# A nanobody on the surface of a sulfur transfer protein

Let's begin with the surface our binder covers: a stretch of strands and loops, with hydrophobic side chains among charged ones, running out toward a glycine-rich tail. It belongs to an Anoxybacillus sulfur transfer protein involved in thiamine biosynthesis.

Here is the target: MRCIINGEMIDLPAHIRTVAQLLHHFHIHEKIAIVEINMEIIPKAHYGHKQIADGDRIEIVHFVGGG

And here is the starting nanobody: QVQLVESGGGPVEAGGSLRLSCAASGRTDSIRFMAWFRQAPGKEREFLSVLLWRRGYTSIADSVKGRFTMSRDPAKITVYLQMNGLKPEDTAVYYCAAIPRQPSIRETIEDSADDWGQGTQVTVSS

Predicted structure:
């Protein structure tokens, strides 16, 4: 599927279906992130089952560790 | 760009409370996030909390969750850090930062911070 993530068009592997899997794909720990999908903040308790859809606009900010 | 002034620090006894303030001025319409960090002597700078300005939504580091709370006053363009149950290990210089843009997926909030305050000292005695 293809999403807009932090303003970039990104093709995601087919196995990425949830917010938790998306964060893991970018090596981001769930406890250190804020995630918005289509301008809606996703509560951390929902990361494990919140589905990502083709064309979603996703904003991720994280707070720990280097680039 | 954005000038940040922290205040409210000082000496406090263990178990006590302090409220830090960070007032922003200048190009404040560009602020997307505001964040609190601290740095104890001889240690790396530590992330404490972040506020998404558009929504007032906050996230706080696990190490201080339940004791520290971040909030804002949008009329004064000011963020606060309420610190309760203070411990000697909370002794540090506390810094406010302003982030004017969405970080790339490869950047942390700290990497993207353009403007920093000079810091305010918090000293917790036992």
């Amino acid at each position: 599927m293809r999403c807009i993530i932090n303003g970039e068009m990104i093709d995601l592997p087919a196995h990425i279906r949830t917010v938790a899997q998306l964060l893991h794909h970018f090596h981001i720990h769930e406890k250190i992130a804020i995630v918005e999908i289509n301008m809606e903040i996703i509560p951390k308790a929902h990361y494990g089952h919140k589905q990502i859809a083709d064309g979603d606009r996703i904003e991720i900010v994280h707070f720990v560790g280097g680039g | 760009q954005v000038q940040l002034v922290e205040s409210g620090g000082g000496p406090v006894e263990a178990g006590g409370s302090l409220r830090l303030s960070c007032a922003a001025s200048g190009r404040t319409d560009s602020i997307r996030f505001m964040a609190w960090f601290r740095q104890a002597p001889g240690k790396e700078r530590e992330f404490l909390s972040v506020l998404l300005w558009r929504r007032g939504y906050t996230s706080i580091a696990d190490s201080v969750k339940g004791r520290f709370t971040m909030s804002r006053d949008p009329a004064k363009i000011t963020v606060y850090l309420q610190m309760n149950g203070l411990k000697p290990e909370d002794t540090a210089v506390y810094y406010c930062a302003a982030i004017p843009r969405q970080p790339s997926i490869r950047e942390t909030i700290e990497d993207s911070a353009d403007d920093w305050g000079q810091g305010t000292q918090v000293t917790v005695s036992s």

Numbering runs sequentially along each chain and follows no antibody scheme. The nanobody's CDR2 loop lies over target Ile34, Ile41 and Phe63, while CDR3 follows the target strand from Glu59 to His62. Every structure and binding effect here is a computed estimate that experiments would have to confirm. Each round mutates the best binder so far, which we'll call the working design.

## Round 1: Arg55Thr

We start in CDR2, where Arg55 rests on target Ile41 and hydrogen-bonds to the backbone of target Met39. Under Arg55Thr, the interaction is predicted to be favoured, and we keep it.

Threonine retains only the Ile41 contact, and binder Arg32 loses its salt bridge to target Glu36. Perhaps removing one of several nearby arginines eases crowding or repulsion.

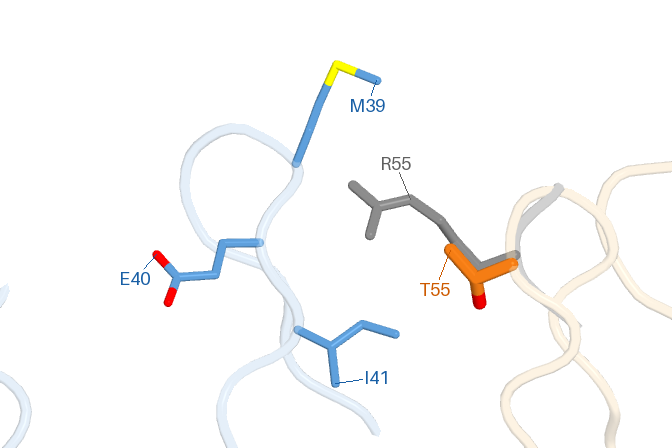
Arg55Thr, with the old side chain gray, the new one orange, and target Met39, Glu40 and Ile41 blue. The close-ups each come from a single predicted structure, whose polar contacts are dashed; the text goes by what most predictions agree on, which may be fewer bonds.

## Round 2: Pro103Leu

In CDR3, Pro103 makes a backbone hydrogen bond to target Asn6. With Pro103Leu, we likely have a poorer binder than the working design.

Leucine keeps that bond and reaches target Val61, but binder Gln102 lets go of target Glu59 and Ile60. In this setting, proline's rigid ring may help position its neighbour.

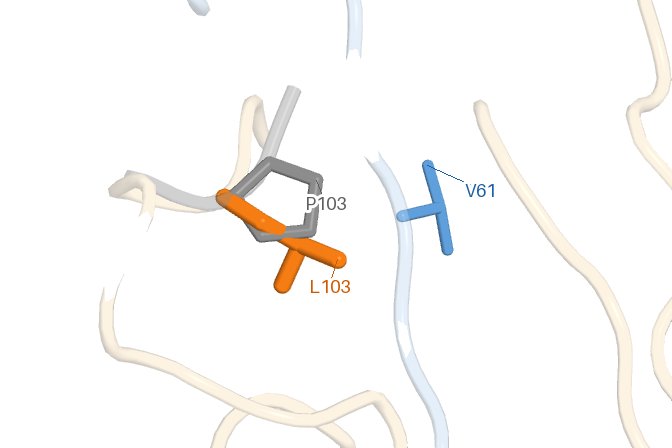
Pro103Leu beside target Val61.

## Round 3: Tyr57Trp and Ser59Tyr

Both CDR2 residues touch target Ile34, with Tyr57 also on target Ile41 and Ser59 on target Phe63. For enlarging both, the computed call is worse.

Those contacts survive, and the new tyrosine adds packing and a hydrogen bond with target Lys44. The extra bulk may cost more than these repay, though we can't say which mutation is responsible.

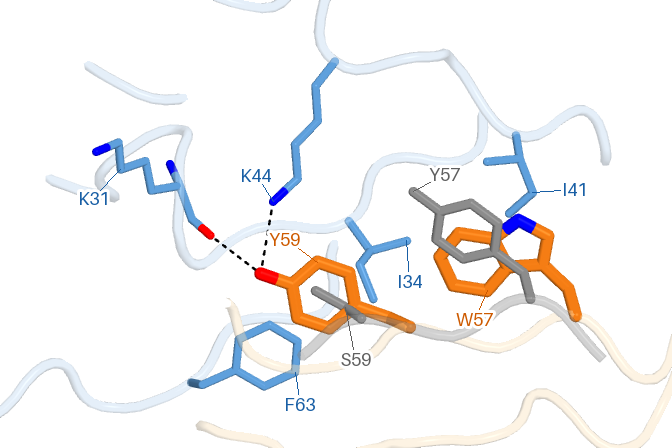
Tyr57Trp and Ser59Tyr with target Ile34, Ile41, Lys44 and Phe63.

## Round 4: Arg54Ser

Arg54, in CDR2, forms a salt bridge with target Glu36, and both touches and hydrogen-bonds to target Met39. If you make Arg54Ser, predicted binding goes down.

Serine finds no lasting contact, and binder Ile105 loses target Ile28. Binder Arg32 picks up Glu36, but apparently cannot replace everything the long side chain at 54 supplies.

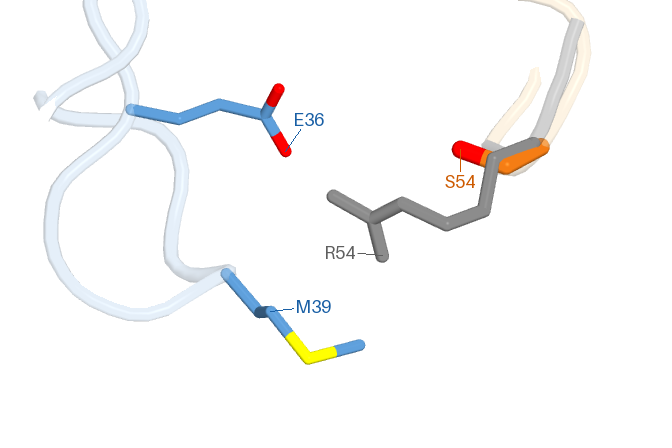
Arg54Ser near target Glu36 and Met39.

## Round 5: Tyr57Phe and Ile105Asn

Tyr57 covers target Ile34 and Ile41. Ile105, in CDR3, nestles against target Phe26, Ile28 and Ile60, its backbone bonding to target His62. Under this pair, the modelled interaction is strongly disfavoured.

The binder can't be placed reliably, so we have no new contacts to inspect. A polar amide among hydrophobic residues is the natural suspect, but the missing tyrosine hydroxyl could matter too.

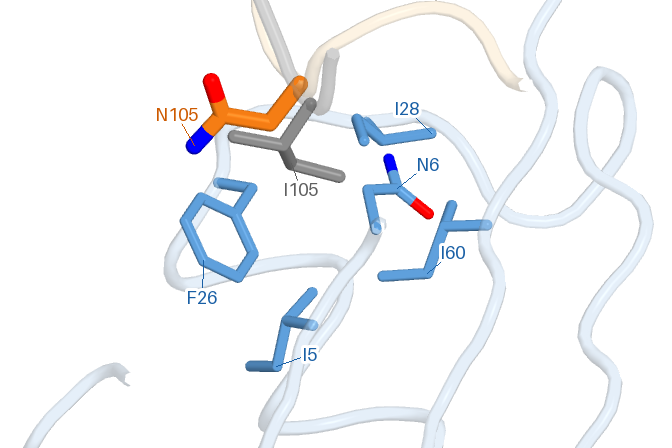
Ile105Asn with target Phe26, Ile28 and Ile60.

## Round 6: Ser104Leu and Thr108Leu

In CDR3, Ser104 only grazes target Asn6, while Thr108 lies against target His62, Phe63 and Val64. Two leucines here likely make a poorer binder.

Leu104 gains nothing, Leu108 extends to target Gly65, and binder Ile105 loses target Ile28. We may be adding hydrophobic surface with nowhere to bury it.

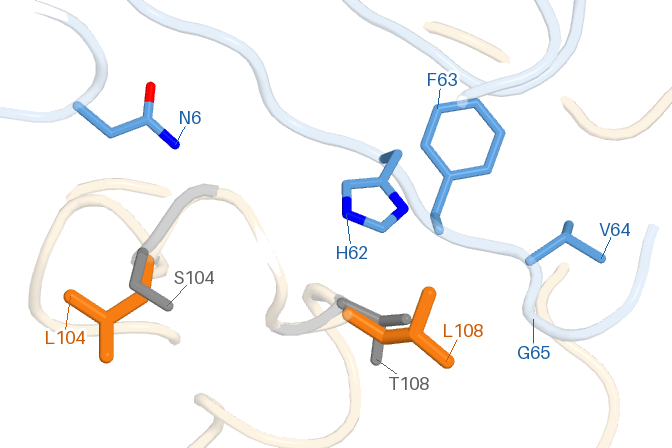
Ser104Leu and Thr108Leu with target Asn6 and His62 through Gly65.

## Round 7: Phe33His and Ile109Val

Phe33 in CDR1 and Ile109 in CDR3 both touch target Val61. Ile109 also meets target Phe63 and pairs backbone to backbone with target His62. The computed call is better, and both mutations stay.

His33 still touches Val61, while Val109 gives it up and keeps the rest. Binder Leu52 gains target Ile34, and binder Gln102 loses target Glu59 and Ile60. Smaller side chains may let the surfaces settle together, though neither mutation can claim the credit alone.

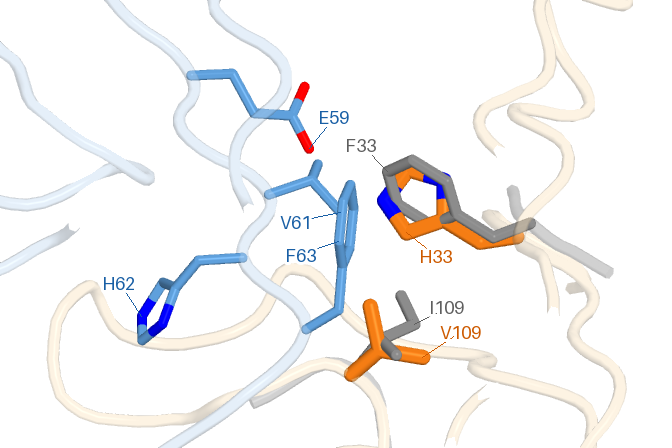
Phe33His and Ile109Val around target Val61, His62 and Phe63.

## Round 8: Gln102Arg

Gln102, in CDR3, now touches only target Asn6. Make Gln102Arg, and predicted binding goes up, so we carry it forward.

Arginine lies along target Asn6, Gly7 and Glu59, forming a salt bridge with the glutamate. Binder Arg32 loses its own bridge to Glu59, and binder Ile105 loses target Ile28. Packing and complementary charge from one side chain plausibly outweigh those losses.

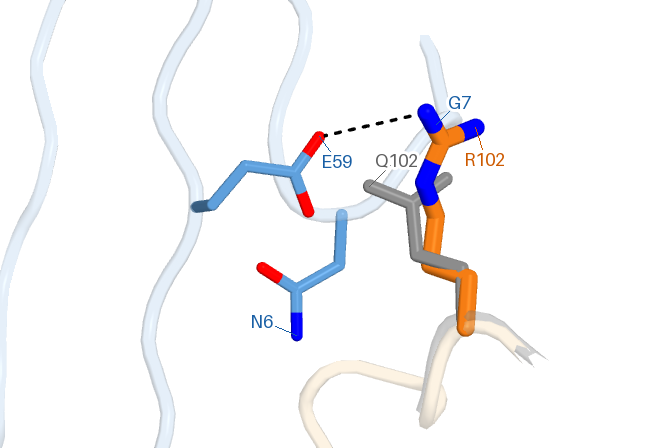
Gln102Arg with target Asn6, Gly7 and Glu59.

## Round 9: Leu52Phe, Thr55Ser, Glu107Arg and Thr108Lys

Leu52 touches target Ile34, and Thr55 target Ile41. Glu107 bonds through its backbone to target His62, and Thr108 spans target His62 to Val64. With all four mutated, the interaction is predicted to be heavily disfavoured.

Phe52 spreads onto target Glu36, Ile41 and Val61, and Ser55 hydrogen-bonds to Glu36, while binder Arg54 loses its bonds to Glu36 and target Met39. Arg107 keeps the backbone bond, but Lys108 loses target Phe63. Displacing Arg54 is one possible cause among several.

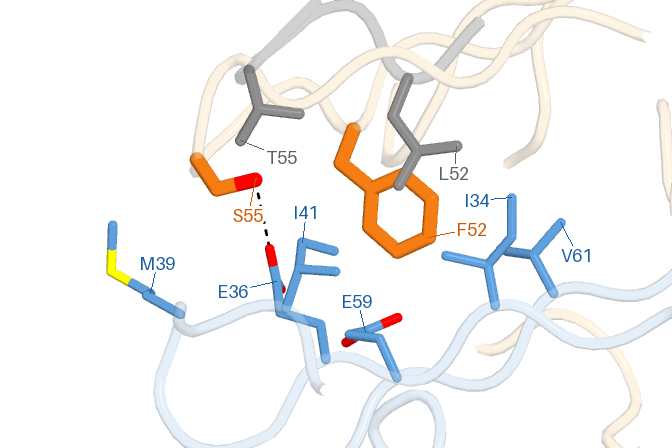
Leu52Phe and Thr55Ser with target Ile34, Glu36, Met39, Ile41 and Val61.

## Round 10: Ile31Leu, Ile99Val, Pro103Leu and Ser112Gly

Pro103 has its backbone bond to target Asn6, while Ile31 in CDR1 and Ile99 and Ser112 in CDR3 have no stable partner on the target. Together, these mutations likely give a better binder, and all four join the working design.

No new contacts appear, and packing between binder Arg102 and target Glu59, and between binder Thr108 and target Val64, is lost. The contacts don't explain the gain. Since Pro103Leu alone fared worse earlier, either its context matters or its companions compensate.

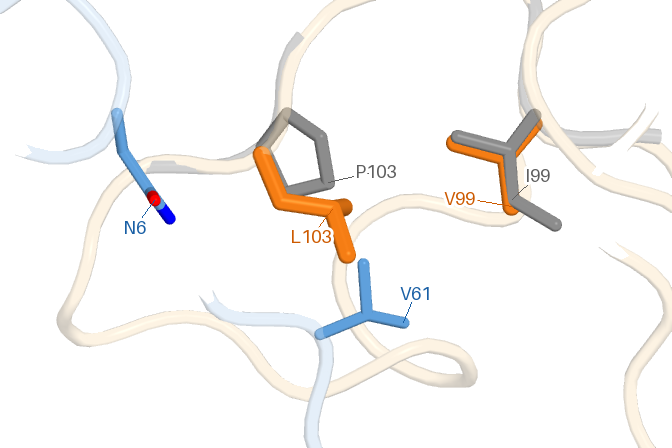
Pro103Leu and Ile99Val with target Asn6 and Val61.

## Round 11: Thr108Ser and Val109Ile

Thr108 rests on target His62, and Val109 bonds to that residue's backbone while touching target Phe63. The computed call for this pair is worse.

Ser108 keeps His62. Ile109 keeps the backbone bond but trades Phe63 for target Val61, which may be a poor exchange, although the serine could share the blame.

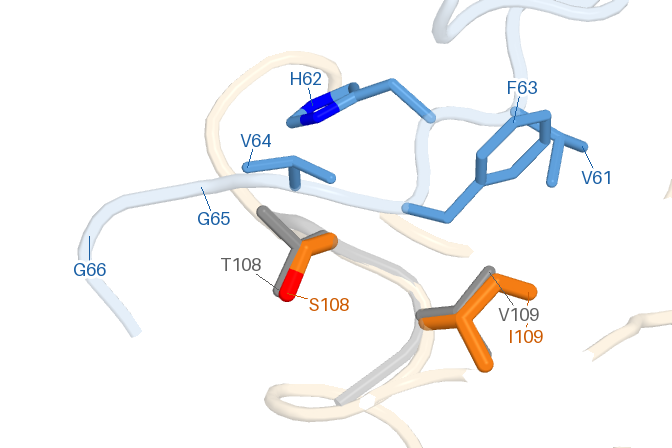
Thr108Ser and Val109Ile along target Val61 through Gly66.

## Round 12: Pro100Leu

Pro100 sits in CDR3 without any persistent target contact. If you make Pro100Leu, expected binding drops.

Leucine doesn't engage the target either. Elsewhere, binder Phe47 and Thr108 gain target Val64, and binder Ser59 bonds to target Lys44. Those gains leave the decline unexplained.

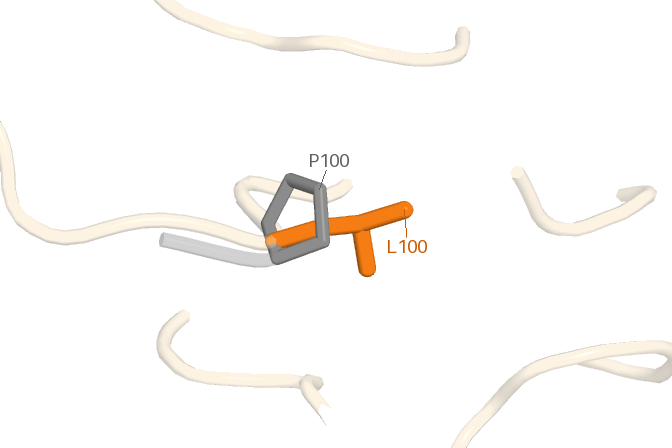
Pro100Leu, with no target residue close enough to draw.

## Round 13: Arg54Leu and Ser104Glu

Arg54 holds target Glu36 and Met39, and Ser104 brushes target Asn6. Under this variant, the interaction is predicted to be disfavoured.

Leu54 loses both partners, and Glu104 remains marginal. Binder Thr55 also leaves target Ile41, and binder Ile105 loses its bond to target His62. Read alongside Arg54Ser, this suggests the missing arginine is the main cost.

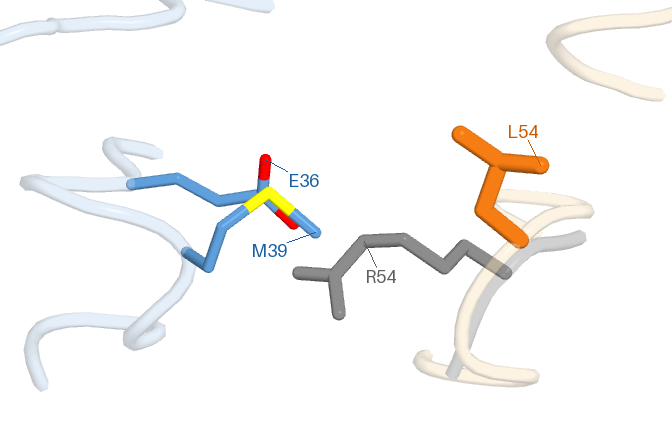
Arg54Leu near target Glu36 and Met39.

## Round 14: Pro100Leu and Asp111Ser

Neither Pro100 nor Asp111, both in CDR3, keeps a hold on the target. Mutating both likely yields a better binder than the working design, and we adopt the pair.

The new residues make no lasting contact themselves. Binder Phe47 and Thr108 gain target Val64, and binder Val109 adds a backbone bond to target Phe63, while binder Ile105 and Glu107 lose theirs to target His62. Pro100Leu alone loses on this same background, so Asp111Ser makes the difference, at least alongside Leu100. It may let the loop pair farther along the target's backbone.

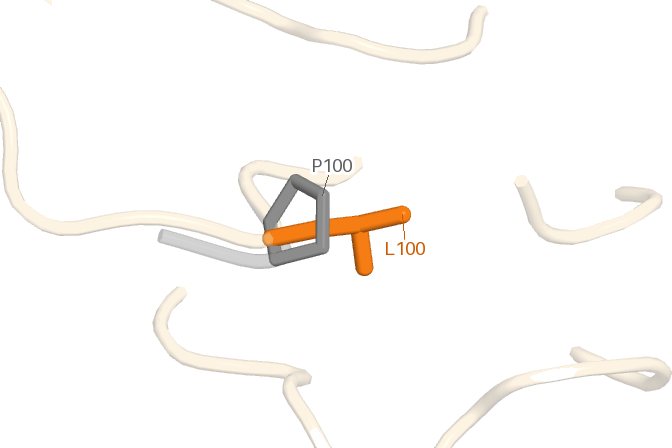
Pro100Leu, with no target residue within drawing distance.

## Round 15: Leu52Ile and Leu103Met

Leu52 leans on target Ile34, and Leu103 has the backbone bond to target Asn6. Here the computed call is worse.

Both contacts persist, binder Arg102 regains packing on target Glu59, and the two bonds to target His62 return. Nothing in these contacts accounts for the result.

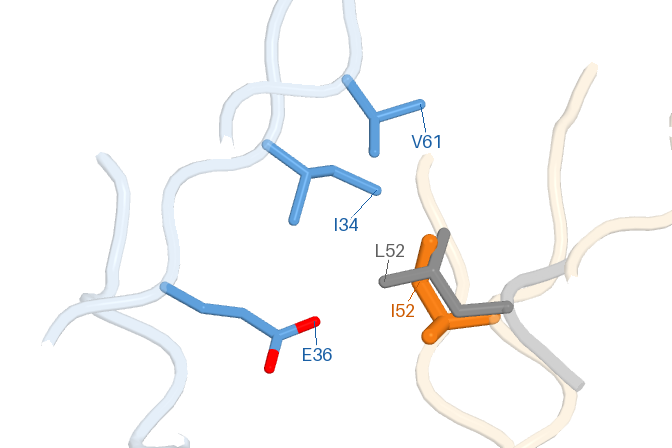
Leu52Ile with target Ile34, Glu36 and Val61.

## Round 16: Val50Asn

Val50, in CDR2, sits against the ring of target Phe63. Make Val50Asn, and modelled binding goes down.

Asparagine still touches the ring, while binder Ser59 loses target Ile34 and binder Leu52 gains target Ile41. The amide probably gives up water without finding a hydrogen-bond partner in return.

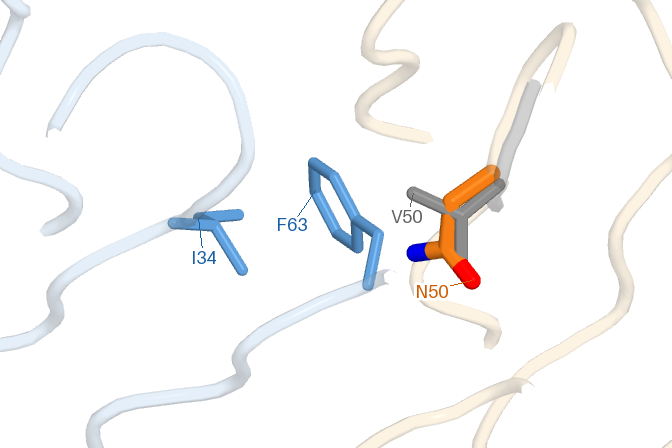
Val50Asn beside target Ile34 and Phe63.

## Round 17: Leu31Ile, His33Tyr, Thr55Ile and Val109Ile

Leu31 has no regular target partner, His33 touches target Val61, Thr55 touches target Ile41, and Val109 pairs with target His62 and Phe63. Under these four mutations, the interaction is expected to be disfavoured.

Those contacts remain, with Ile109 adding Val61 and binder Ile105 regaining target Ile28. Three side chains grow, so crowding is plausible, but we can't single one out.

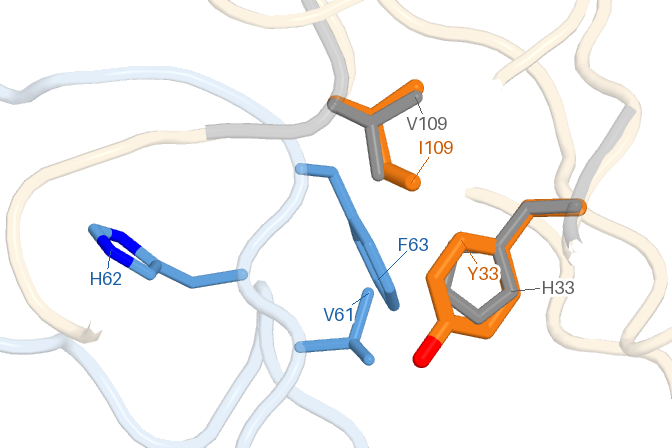
Val109Ile and His33Tyr with target Val61, His62 and Phe63.

## Round 18: Val109Met

Val109 presses on target Phe63 and bonds to the backbone there and at target His62. Val109Met likely makes a far poorer binder.

Methionine adds target Val61 but loses the backbone bond to Phe63. Binder Val50 and Ser59 also lose Phe63, and binder Phe47 loses target Val64. Although the bonds from binder Ile105 and Glu107 to His62 return, the longer side chain seems to wedge this patch apart.

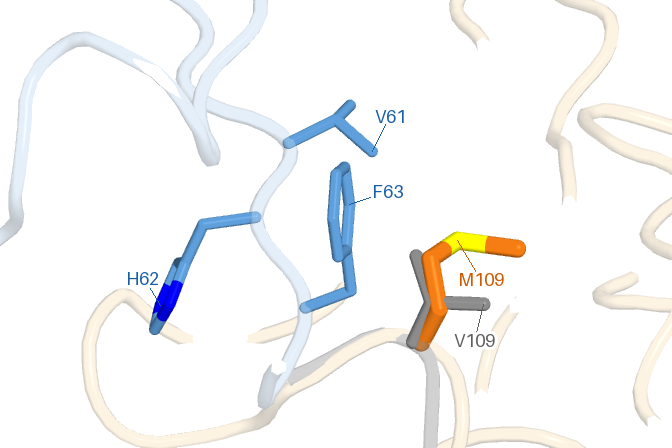
Val109Met with target Val61, His62 and Phe63.

## What this target wants

The best design is the one from round 14, predicted to bind far better than the start, with a confidently modelled interface. It carries Ile31Leu, Phe33His, Arg55Thr, Ile99Val, Pro100Leu, Gln102Arg, Pro103Leu, Ile109Val, Asp111Ser and Ser112Gly.

Here is its sequence: QVQLVESGGGPVEAGGSLRLSCAASGRTDSLRHMAWFRQAPGKEREFLSVLLWRTGYTSIADSVKGRFTMSRDPAKITVYLQMNGLKPEDTAVYYCAAVLRRLSIRETVESGADDWGQGTQVTVSS

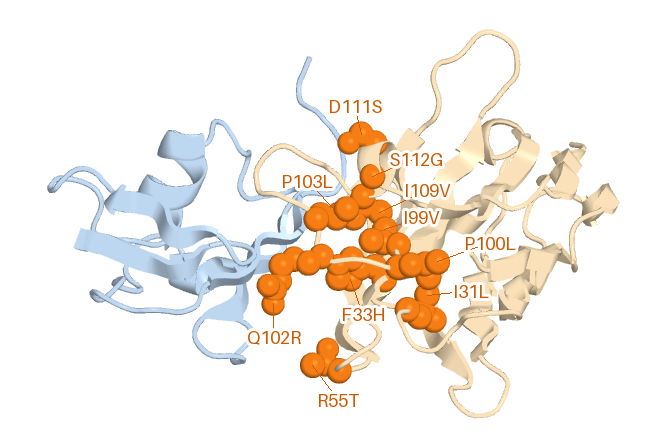
The final complex, target pale blue and binder pale orange, with side chains that differ from the start as orange spheres.

The predictions favour compact hydrophobic side chains around target Phe63: valine at binder position 50, and valine at 109, where CDR3 pairs with the target's backbone. They also favour arginines at binder positions 54 and 102, facing target Glu36 and Glu59. Binder Leu52, Thr55 and Tyr57 cover target Ile34 and Ile41, binder His33 meets target Val61, and binder Ile105 covers target Phe26 and Ile60, though of these positions only 55 is tested alone.

They argue against removing Arg54, putting an amide at 50 or lengthening 109 and, less certainly, against a polar residue at 105 or extra bulk in CDR2. On this surface, added contacts often accompany poorer predicted binding, so favour a close fit, and remember that CDR3 residues away from the target may help shape it.